# Variants of a minibinder against RecX

The target is the regulatory protein RecX from Candidatus Berkelbacteria, or possibly one domain of it.

Target sequence: MRKKLKPLEYAFYLLKLRDRSIGEMEEKLCHREYLKEDISRTLAFLIEKDFLNDQRFAENFVRFKKTLKPVGKYYLQNKLMAKKIPKEIIDKVLRESGDQISEISEAVDRWLSHHKKLPKEKIYQNLARHLVARGFEWEKIRETIAEKIQMM

Starting binder sequence: GELARRHLEEALRLIMMIKAAPNDPEKRRRLRTKLKLELFLAIGLGATREAIEAVLDQVRGNLFPDEAAKIIREVRKYLNEVEADAQ

The two are predicted to dock like this:
Amino acid sequence: MRKKLKPLEYAFYLLKLRDRSIGEMEEKLCHREYLKEDISRTLAFLIEKDFLNDQRFAENFVRFKKTLKPVGKYYLQNKLMAKKIPKEIIDKVLRESGDQISEISEAVDRWLSHHKKLPKEKIYQNLARHLVARGFEWEKIRETIAEKIQMM
Amino acid sequence: GELARRHLEEALRLIMMIKAAPNDPEKRRRLRTKLKLELFLAIGLGATREAIEAVLDQVRGNLFPDEAAKIIREVRKYLNEVEADAQ
């Protein structure tokens, strides 16, 4: 019978699959019922050796999500909070990711390509509702929709 | 044992992948992290100092000097810690 993995060994196998936040790793170690002291020591070692880094995780997460589809800062904030990233790191990463005008413009163009039959006067309300749901900031939504409708 | 050797073989493969990416700093960074992870796993699984040092010789010979020095220092430090705990 194979012996139970030590906490550090188990953590390394999880990291072979993908990068992880500190909070996610802690949750995984707790689920394996390792002792709390052993979990804390394992996390400290992984942080010290830069195998875990919430700043790096958050930056890579945001970059990856933006390559998949246009999403707003509130969507990203909620997903990072679910990964247990500290608020100050989330705020810093989202501030440094730049403005969202290109993402909103891309989301608008995609939405319009699927809703070509709507009268111009109904586009604003329906598109704005869609963009709010995608997590974009209201002020940026208003500016972008006004610009796009004017060009139609 | 066998598991440790598999991690050392993967480390050697990663070294060659890093060498093959001289102009891609982001890829080199990701591969170096994986390389360090495999070496730490091998050490924890009982790889001998001789086997670890043989792979570190390949790190020295195939990575940029600053990359190699950092990995070698960190891996040797971990190996020393594991050996001390085994006493």

All structures and binding outcomes described here are computed predictions, not measurements.

## Helix 2 near target F51 and K16

The first mutant, K36->N in binder helix 2, is predicted to bind much more weakly than the starting design, which remains the current lead. Binder K36 hydrogen-bonds to the backbone of target K49 and rests against target F51. The mutant has no reliable modelled position on the target, but asparagine is probably too short to serve both roles.

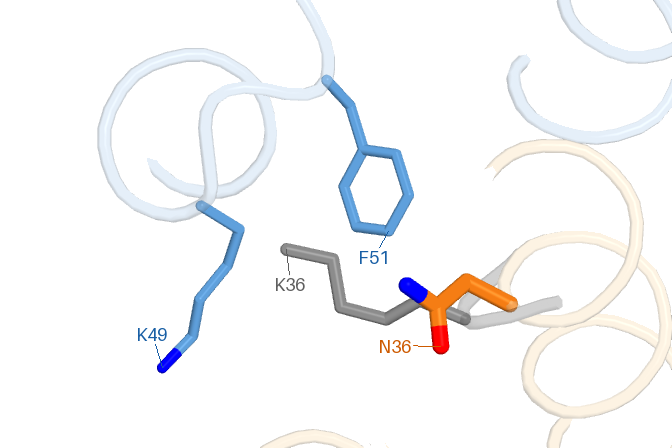
K36->N is shown with the old side chain in gray, the new one in orange and target K49 and F51 in blue. Here and below, any dashes link polar atoms that lie close in one sampled model; only those that persist from model to model count as bonds in the text.

L37->D/Y78->V, spanning helices 2 and 4, is expected to hurt badly. In the current lead, L37 sits among target F12, L15, K16 and F51, while Y78 meets target L8 and F45. No dependable complex emerges for the mutant. Burying a carboxylate among nonpolar groups is usually costly, and valine lacks tyrosine's reach, so either edit could be responsible.

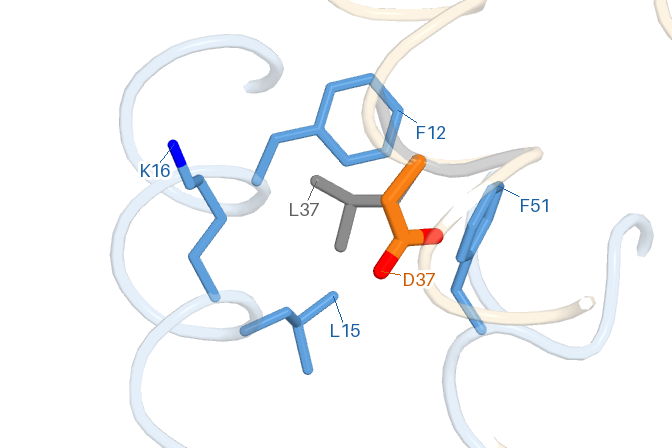
L37->D is overlaid on the earlier design's pose beside target F12, L15, K16 and F51.

With T33->D in helix 2, predicted binding is far weaker. Binder T33 only grazes target F51, and the mutant's placement is uncertain, so the contacts explain little. Aspartate may be unwelcome near an aromatic ring, or may destabilize the helix.

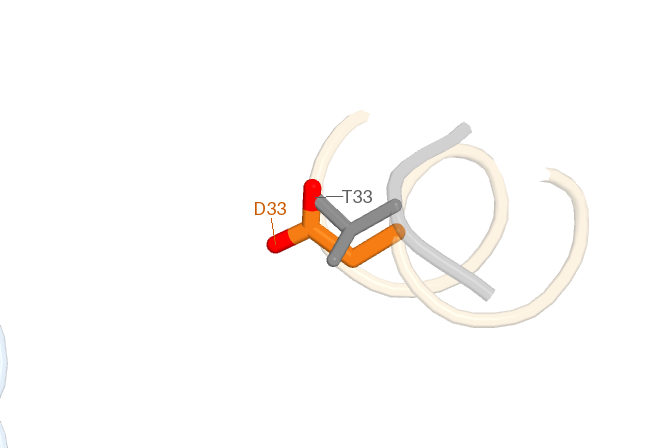
T33->D is shown with no target residue close enough to be drawn.

E38->W/D85->A, in helices 2 and 4, is expected to help, and this mutant becomes the current lead. Binder position 38 trades a salt bridge with target K16 for packing against the same lysine, and binder H7 gains a hydrogen bond to it. Binder L41 loses contact with target Y13 and K16, as does binder Y78 with target L8. Position 85 has no lasting target contact before or after, though alanine may stabilize its helix. Neither edit can be credited separately.

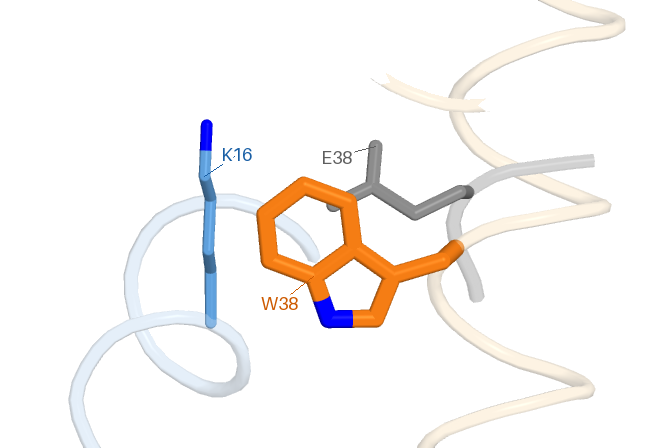
E38->W is shown next to target K16.

## Helix 2 around target F12 and K16

The helix 2 mutant L37->T/F40->W is predicted to bind much more weakly than the current lead. Binder L37 and F40 share target F12 and F51 as partners, with F40 also reaching target F45. The new contacts cannot be modelled with confidence. Threonine may offer too little nonpolar surface, tryptophan may crowd the target's rings, or both.

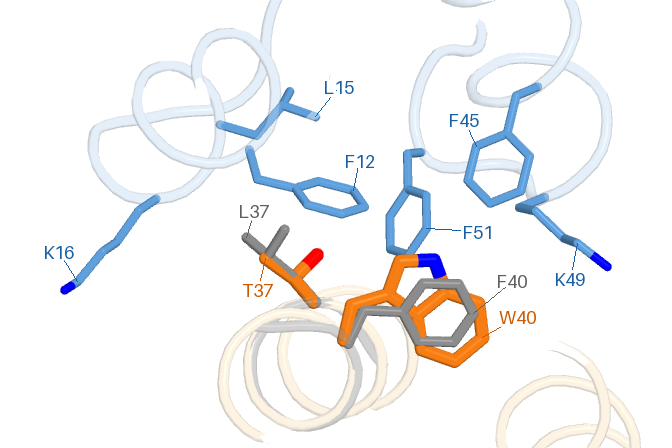
L37->T/F40->W is superimposed on the earlier design's pose with target F12, L15, K16, F45, K49 and F51.

Combining K34->I/L45->Y, both in helix 2, is expected to hurt severely. Neither original binder residue touches the target consistently, and the mutant settles into no trustworthy pose. The contacts therefore do not account for the loss.

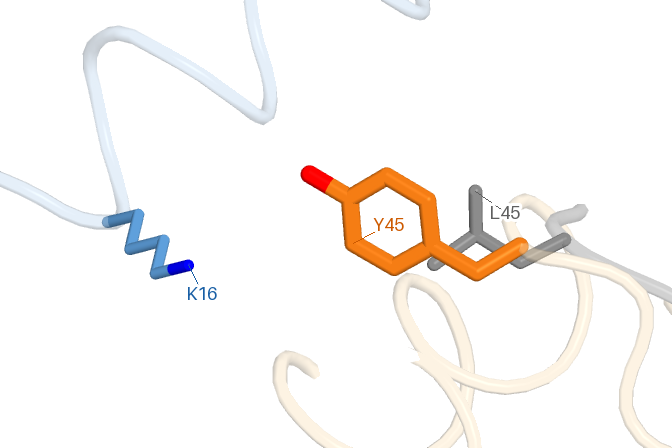
L45->Y is shown with target K16.

K34->I alone is also predicted to bind far more weakly, again without a well-defined complex. This edit is thus enough to damage the current lead, which carries W38, without any change at position 45. Because binder K34 has no steady target contact to lose, the cause is unclear.

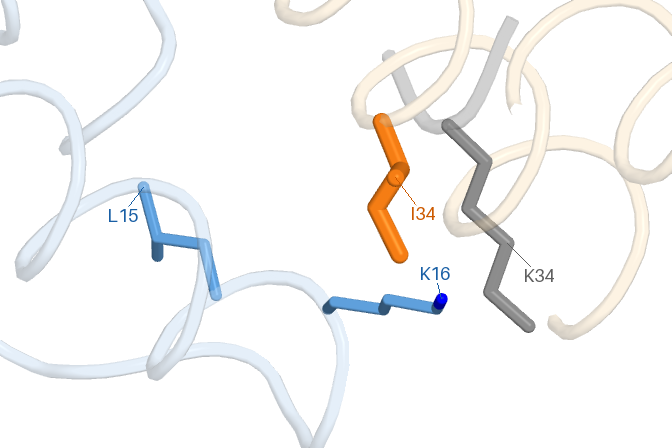
K34->I appears alongside target L15 and K16.

F40->L in helix 2 is expected to hurt greatly. Binder F40 lies against the rings of target F12, F45 and F51, whereas the leucine mutant cannot be placed reliably. Leucine is also hydrophobic, so the result suggests that this site needs the size or flat aromatic face of phenylalanine.

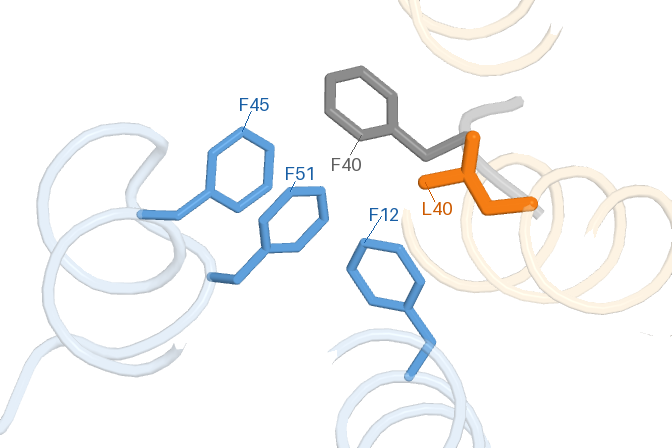
F40->L is shown among target F12, F45 and F51.

The helix 2 mutant K34->I/W38->E is predicted to bind much more tightly and becomes the current lead, retaining A85. The restored E38 forms its salt bridge with target K16 again, and I34 now leans against that lysine. The binder also shifts: its R29 pairs with target D19, although like charges approach each other at binder E26 and target D19, and at binder R29 and target R56. Binder H7 loses its hydrogen bond to target K16, binder L37 leaves target L15, and binder K77 moves away from the like-charged target K49.

Since K34->I is expected to hurt alongside W38, its effect appears to depend on this neighbor one helical turn away. Isoleucine and glutamate may complement the hydrocarbon stem and charged tip of target K16, whereas isoleucine and tryptophan may compete for space.

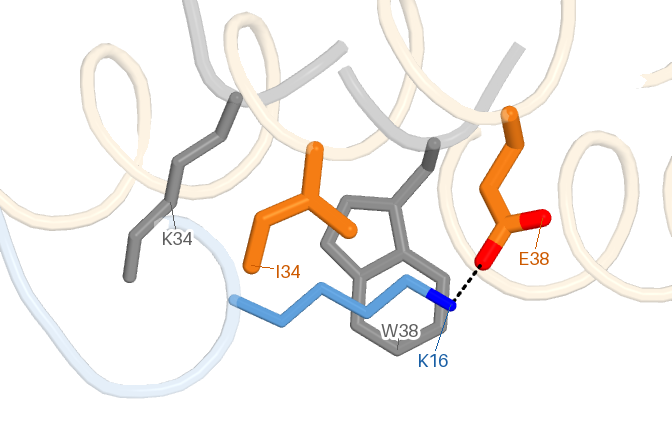
K34->I/W38->E is shown with target K16.

L37->A/L45->H in helix 2 leaves predicted binding about the same and is not carried forward. Alanine at binder position 37 still touches target F12 and F51 but no longer reaches target K16. Meanwhile, the new H45 hydrogen-bonds to target E9, which binder L41 now contacts too. These gains may offset the smaller side chain, though the two edits are not separated.

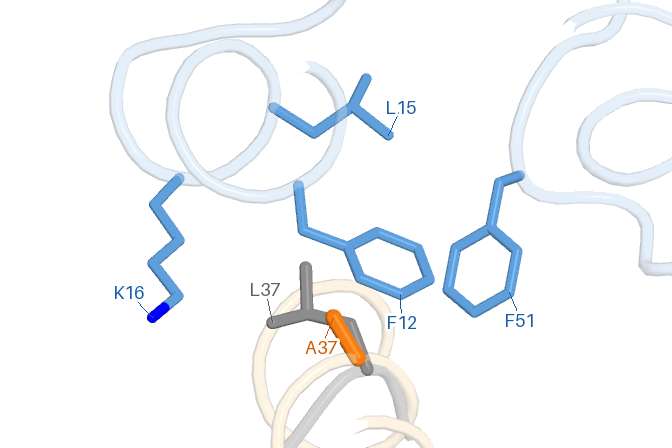
L37->A is shown facing target F12, L15, K16 and F51.

For L37->S/F40->E, also in helix 2, the prediction is much weaker binding. In the current lead, L37 contacts target F12, K16 and F51, and F40 contacts target F12, F45, K49 and F51. The mutant yields no convincing bound arrangement, plausibly because a hydroxyl and a carboxylate make poor partners for this largely aromatic surface.

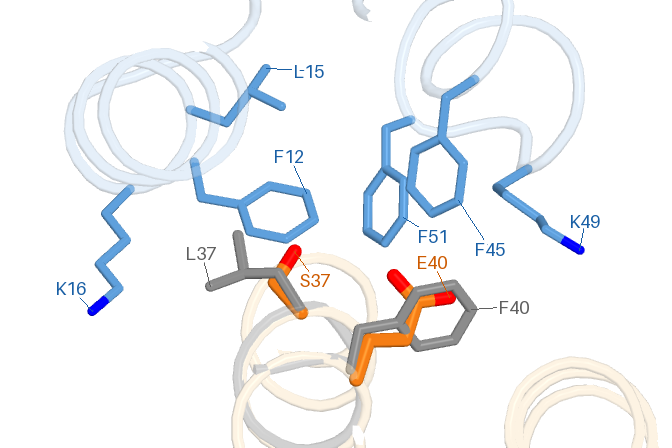
L37->S/F40->E is laid over the earlier design's pose with target F12, L15, K16, F45, K49 and F51.

## The nonpolar patch and its charged edges

L37->R/E81->I, in helices 2 and 4, is expected to hurt substantially. The first edit puts a long, charged side chain where leucine meets target F12, K16 and F51. The second removes a salt bridge to target K49, along with a possible repulsion from target E48. The mutant's pose is unresolved, but arginine is probably hard to accommodate beside the rings and the positive charge of target K16, and the lost bridge may add to the cost.

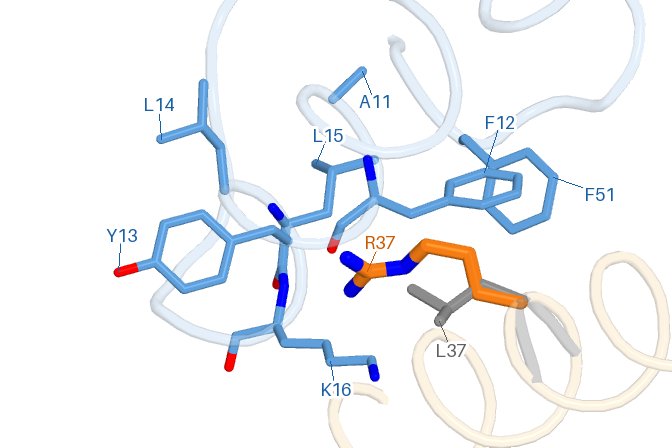
L37->R is overlaid on the earlier design's pose with target A11, F12, Y13, L14, L15, K16 and F51.

With R29->M/R30->E in helix 2, the binder is predicted to bind far more weakly. In the current lead, both arginines form salt bridges with target D19, and R30 also lies along target R18 and hydrogen-bonds to the backbone of target L15 and K16. Binder E30 keeps none of these contacts, while M29 rests against target R56. Binder L37 regains target L15, but I34 loses target K16. The charge reversal near target D19 is a likely cause, although both edits remove a bridge to it.

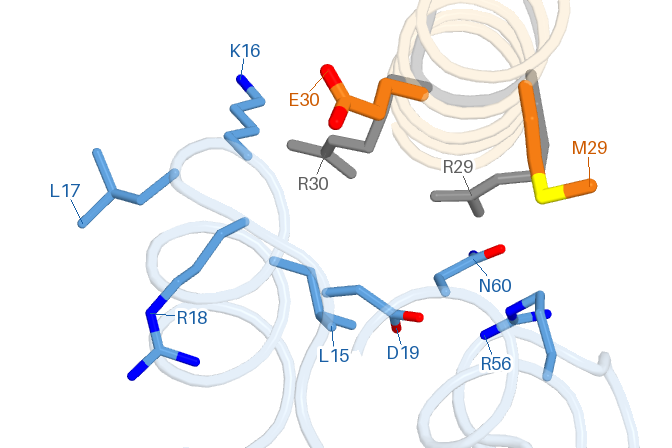
R29->M/R30->E is shown with target L15, K16, L17, R18, D19, R56 and N60.

The single helix 2 edit L37->I is expected to help, and it joins I34 and A85 in the current lead. Isoleucine keeps the contacts with target F12, K16 and F51 and adds target L15. Binder R29 also no longer sits close to the like-charged target R56. Leucine and isoleucine are the same size, so the gain probably reflects shape, with branching nearer the backbone fitting this patch better.

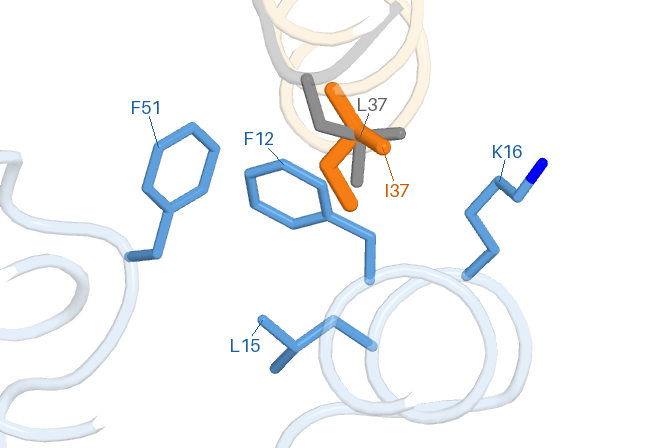
L37->I is shown among target F12, L15, K16 and F51.

Predicted binding for R29->M/I37->W, both in helix 2, is much weaker. The edits remove the salt bridge from binder R29 to target D19 and replace the isoleucine nestled among target F12, L15, K16 and F51. No reliable complex is available to show the new contacts. Tryptophan may be too bulky here, but its effect cannot be separated from the loss of the arginine.

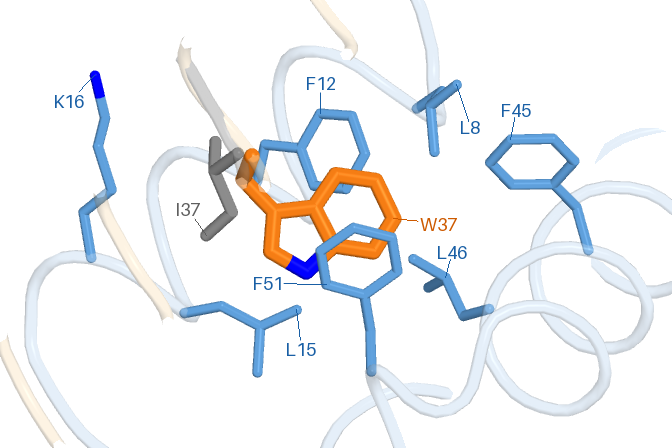
I37->W is superimposed on the earlier design's pose with target L8, F12, L15, K16, F45, L46 and F51.

I34->E/K36->A in helix 2 is expected to hurt considerably. Binder E34 loses the contact that isoleucine makes with target K16, and A36 still touches target F51 but cannot hydrogen-bond to the backbone of target K49. The binder moves, bringing its H7 to target Y13 and its L41 to target E9. Binder R29 loses its bridge to target D19, and R30 its hydrogen bond to the backbone of target L15. The original pair may therefore help hold helix 2 in register.

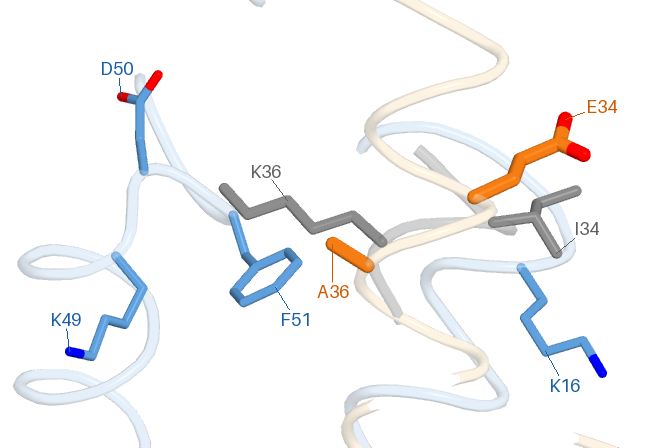
I34->E/K36->A appears with target K16, K49, D50 and F51.

## Helix 4 and the adjoining face of helix 2

The mutant I37->K/Y78->F is predicted to bind much more weakly. Lysine brings a positive charge into the helix 2 site bordered by target F12, L15, K16 and F51. In helix 4, phenylalanine keeps the ring that meets target F45 but drops its hydroxyl. Lysine is the likelier cause on chemical grounds, although the pose is uncertain and neither edit is tested alone.

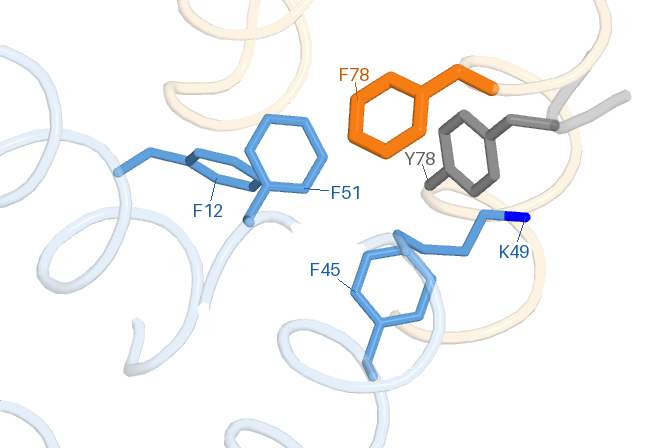
Y78->F is shown near target F12, F45, K49 and F51.

K70->H in helix 4 is expected to make little difference, and the current lead keeps its lysine. The salt bridge from binder K70 to target D50 disappears, and histidine makes no lasting contact in its place. Binder E74 also ceases to sit near target D50, so the loss of an attraction may be balanced by relief of a repulsion.

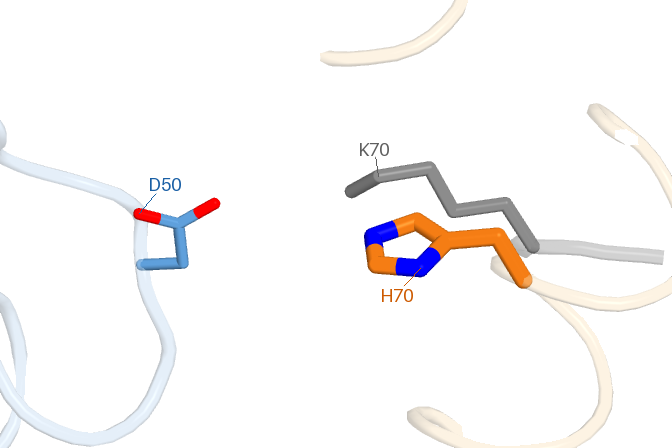
K70->H is shown beside target D50.

I37->M/E81->D, in helices 2 and 4, is predicted to bind far more weakly. Methionine retains target F12, L15 and F51 but loses target K16, and the shorter aspartate no longer bridges to target K49. Binder T33 and L41 gain contacts with target F51 and E9, respectively, while binder R29 and R30 both lose their salt bridges to target D19. The lost charge pairs may explain the result, but the share of each edit is unknown.

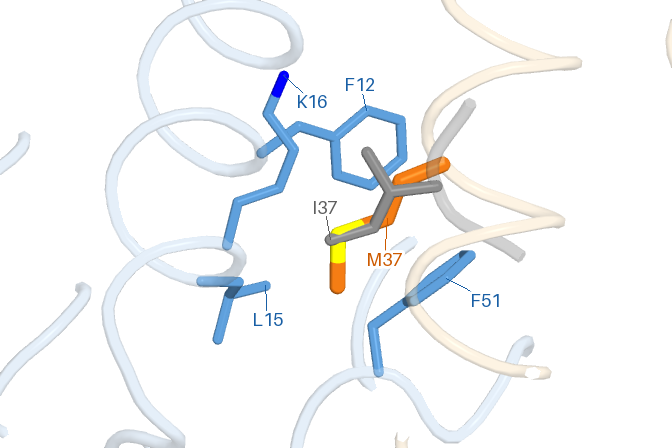
I37->M is shown with target F12, L15, K16 and F51.

## The whole interface

The best design overall carries K34->I/L37->I/D85->A and is predicted to bind much more tightly than the starting design, with a confidently modelled interface.

Final binder sequence: GELARRHLEEALRLIMMIKAAPNDPEKRRRLRTILKIELFLAIGLGATREAIEAVLDQVRGNLFPDEAAKIIREVRKYLNEVEAAAQ

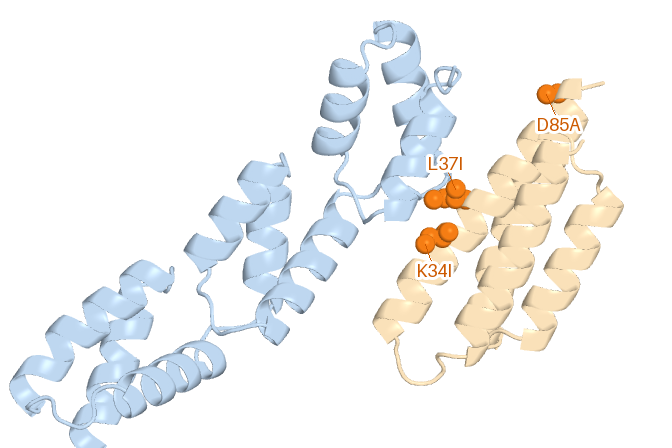
The final complex shows the target in pale blue and the binder in pale orange, with side chains that differ from the start as orange spheres.

The predictions favor a binder whose helix 2 covers target F12, L15, F45 and F51 with closely fitting nonpolar side chains. Single edits support phenylalanine over leucine at binder position 40 and isoleucine over leucine at position 37. Mutants with a polar or charged residue, tryptophan or methionine at 37 are all predicted to bind much more weakly, although each carries a second edit. Alanine is tolerated there in the company of binder H45.

Around this core, the predictions favor lysine at binder position 36 to reach the backbone of target K49, and arginines at 29 and 30 to engage target D19 and the nearby backbone. Target K16 is best served by binder I34 together with E38. In helix 4, binder Y78 meets target F45 and E81 pairs with target K49, though neither is tested alone, while the salt bridge from binder K70 appears dispensable. The models argue against aspartate at binder position 33, combining I34 with W38, shortening K36, and placing charge at positions 37 and 40.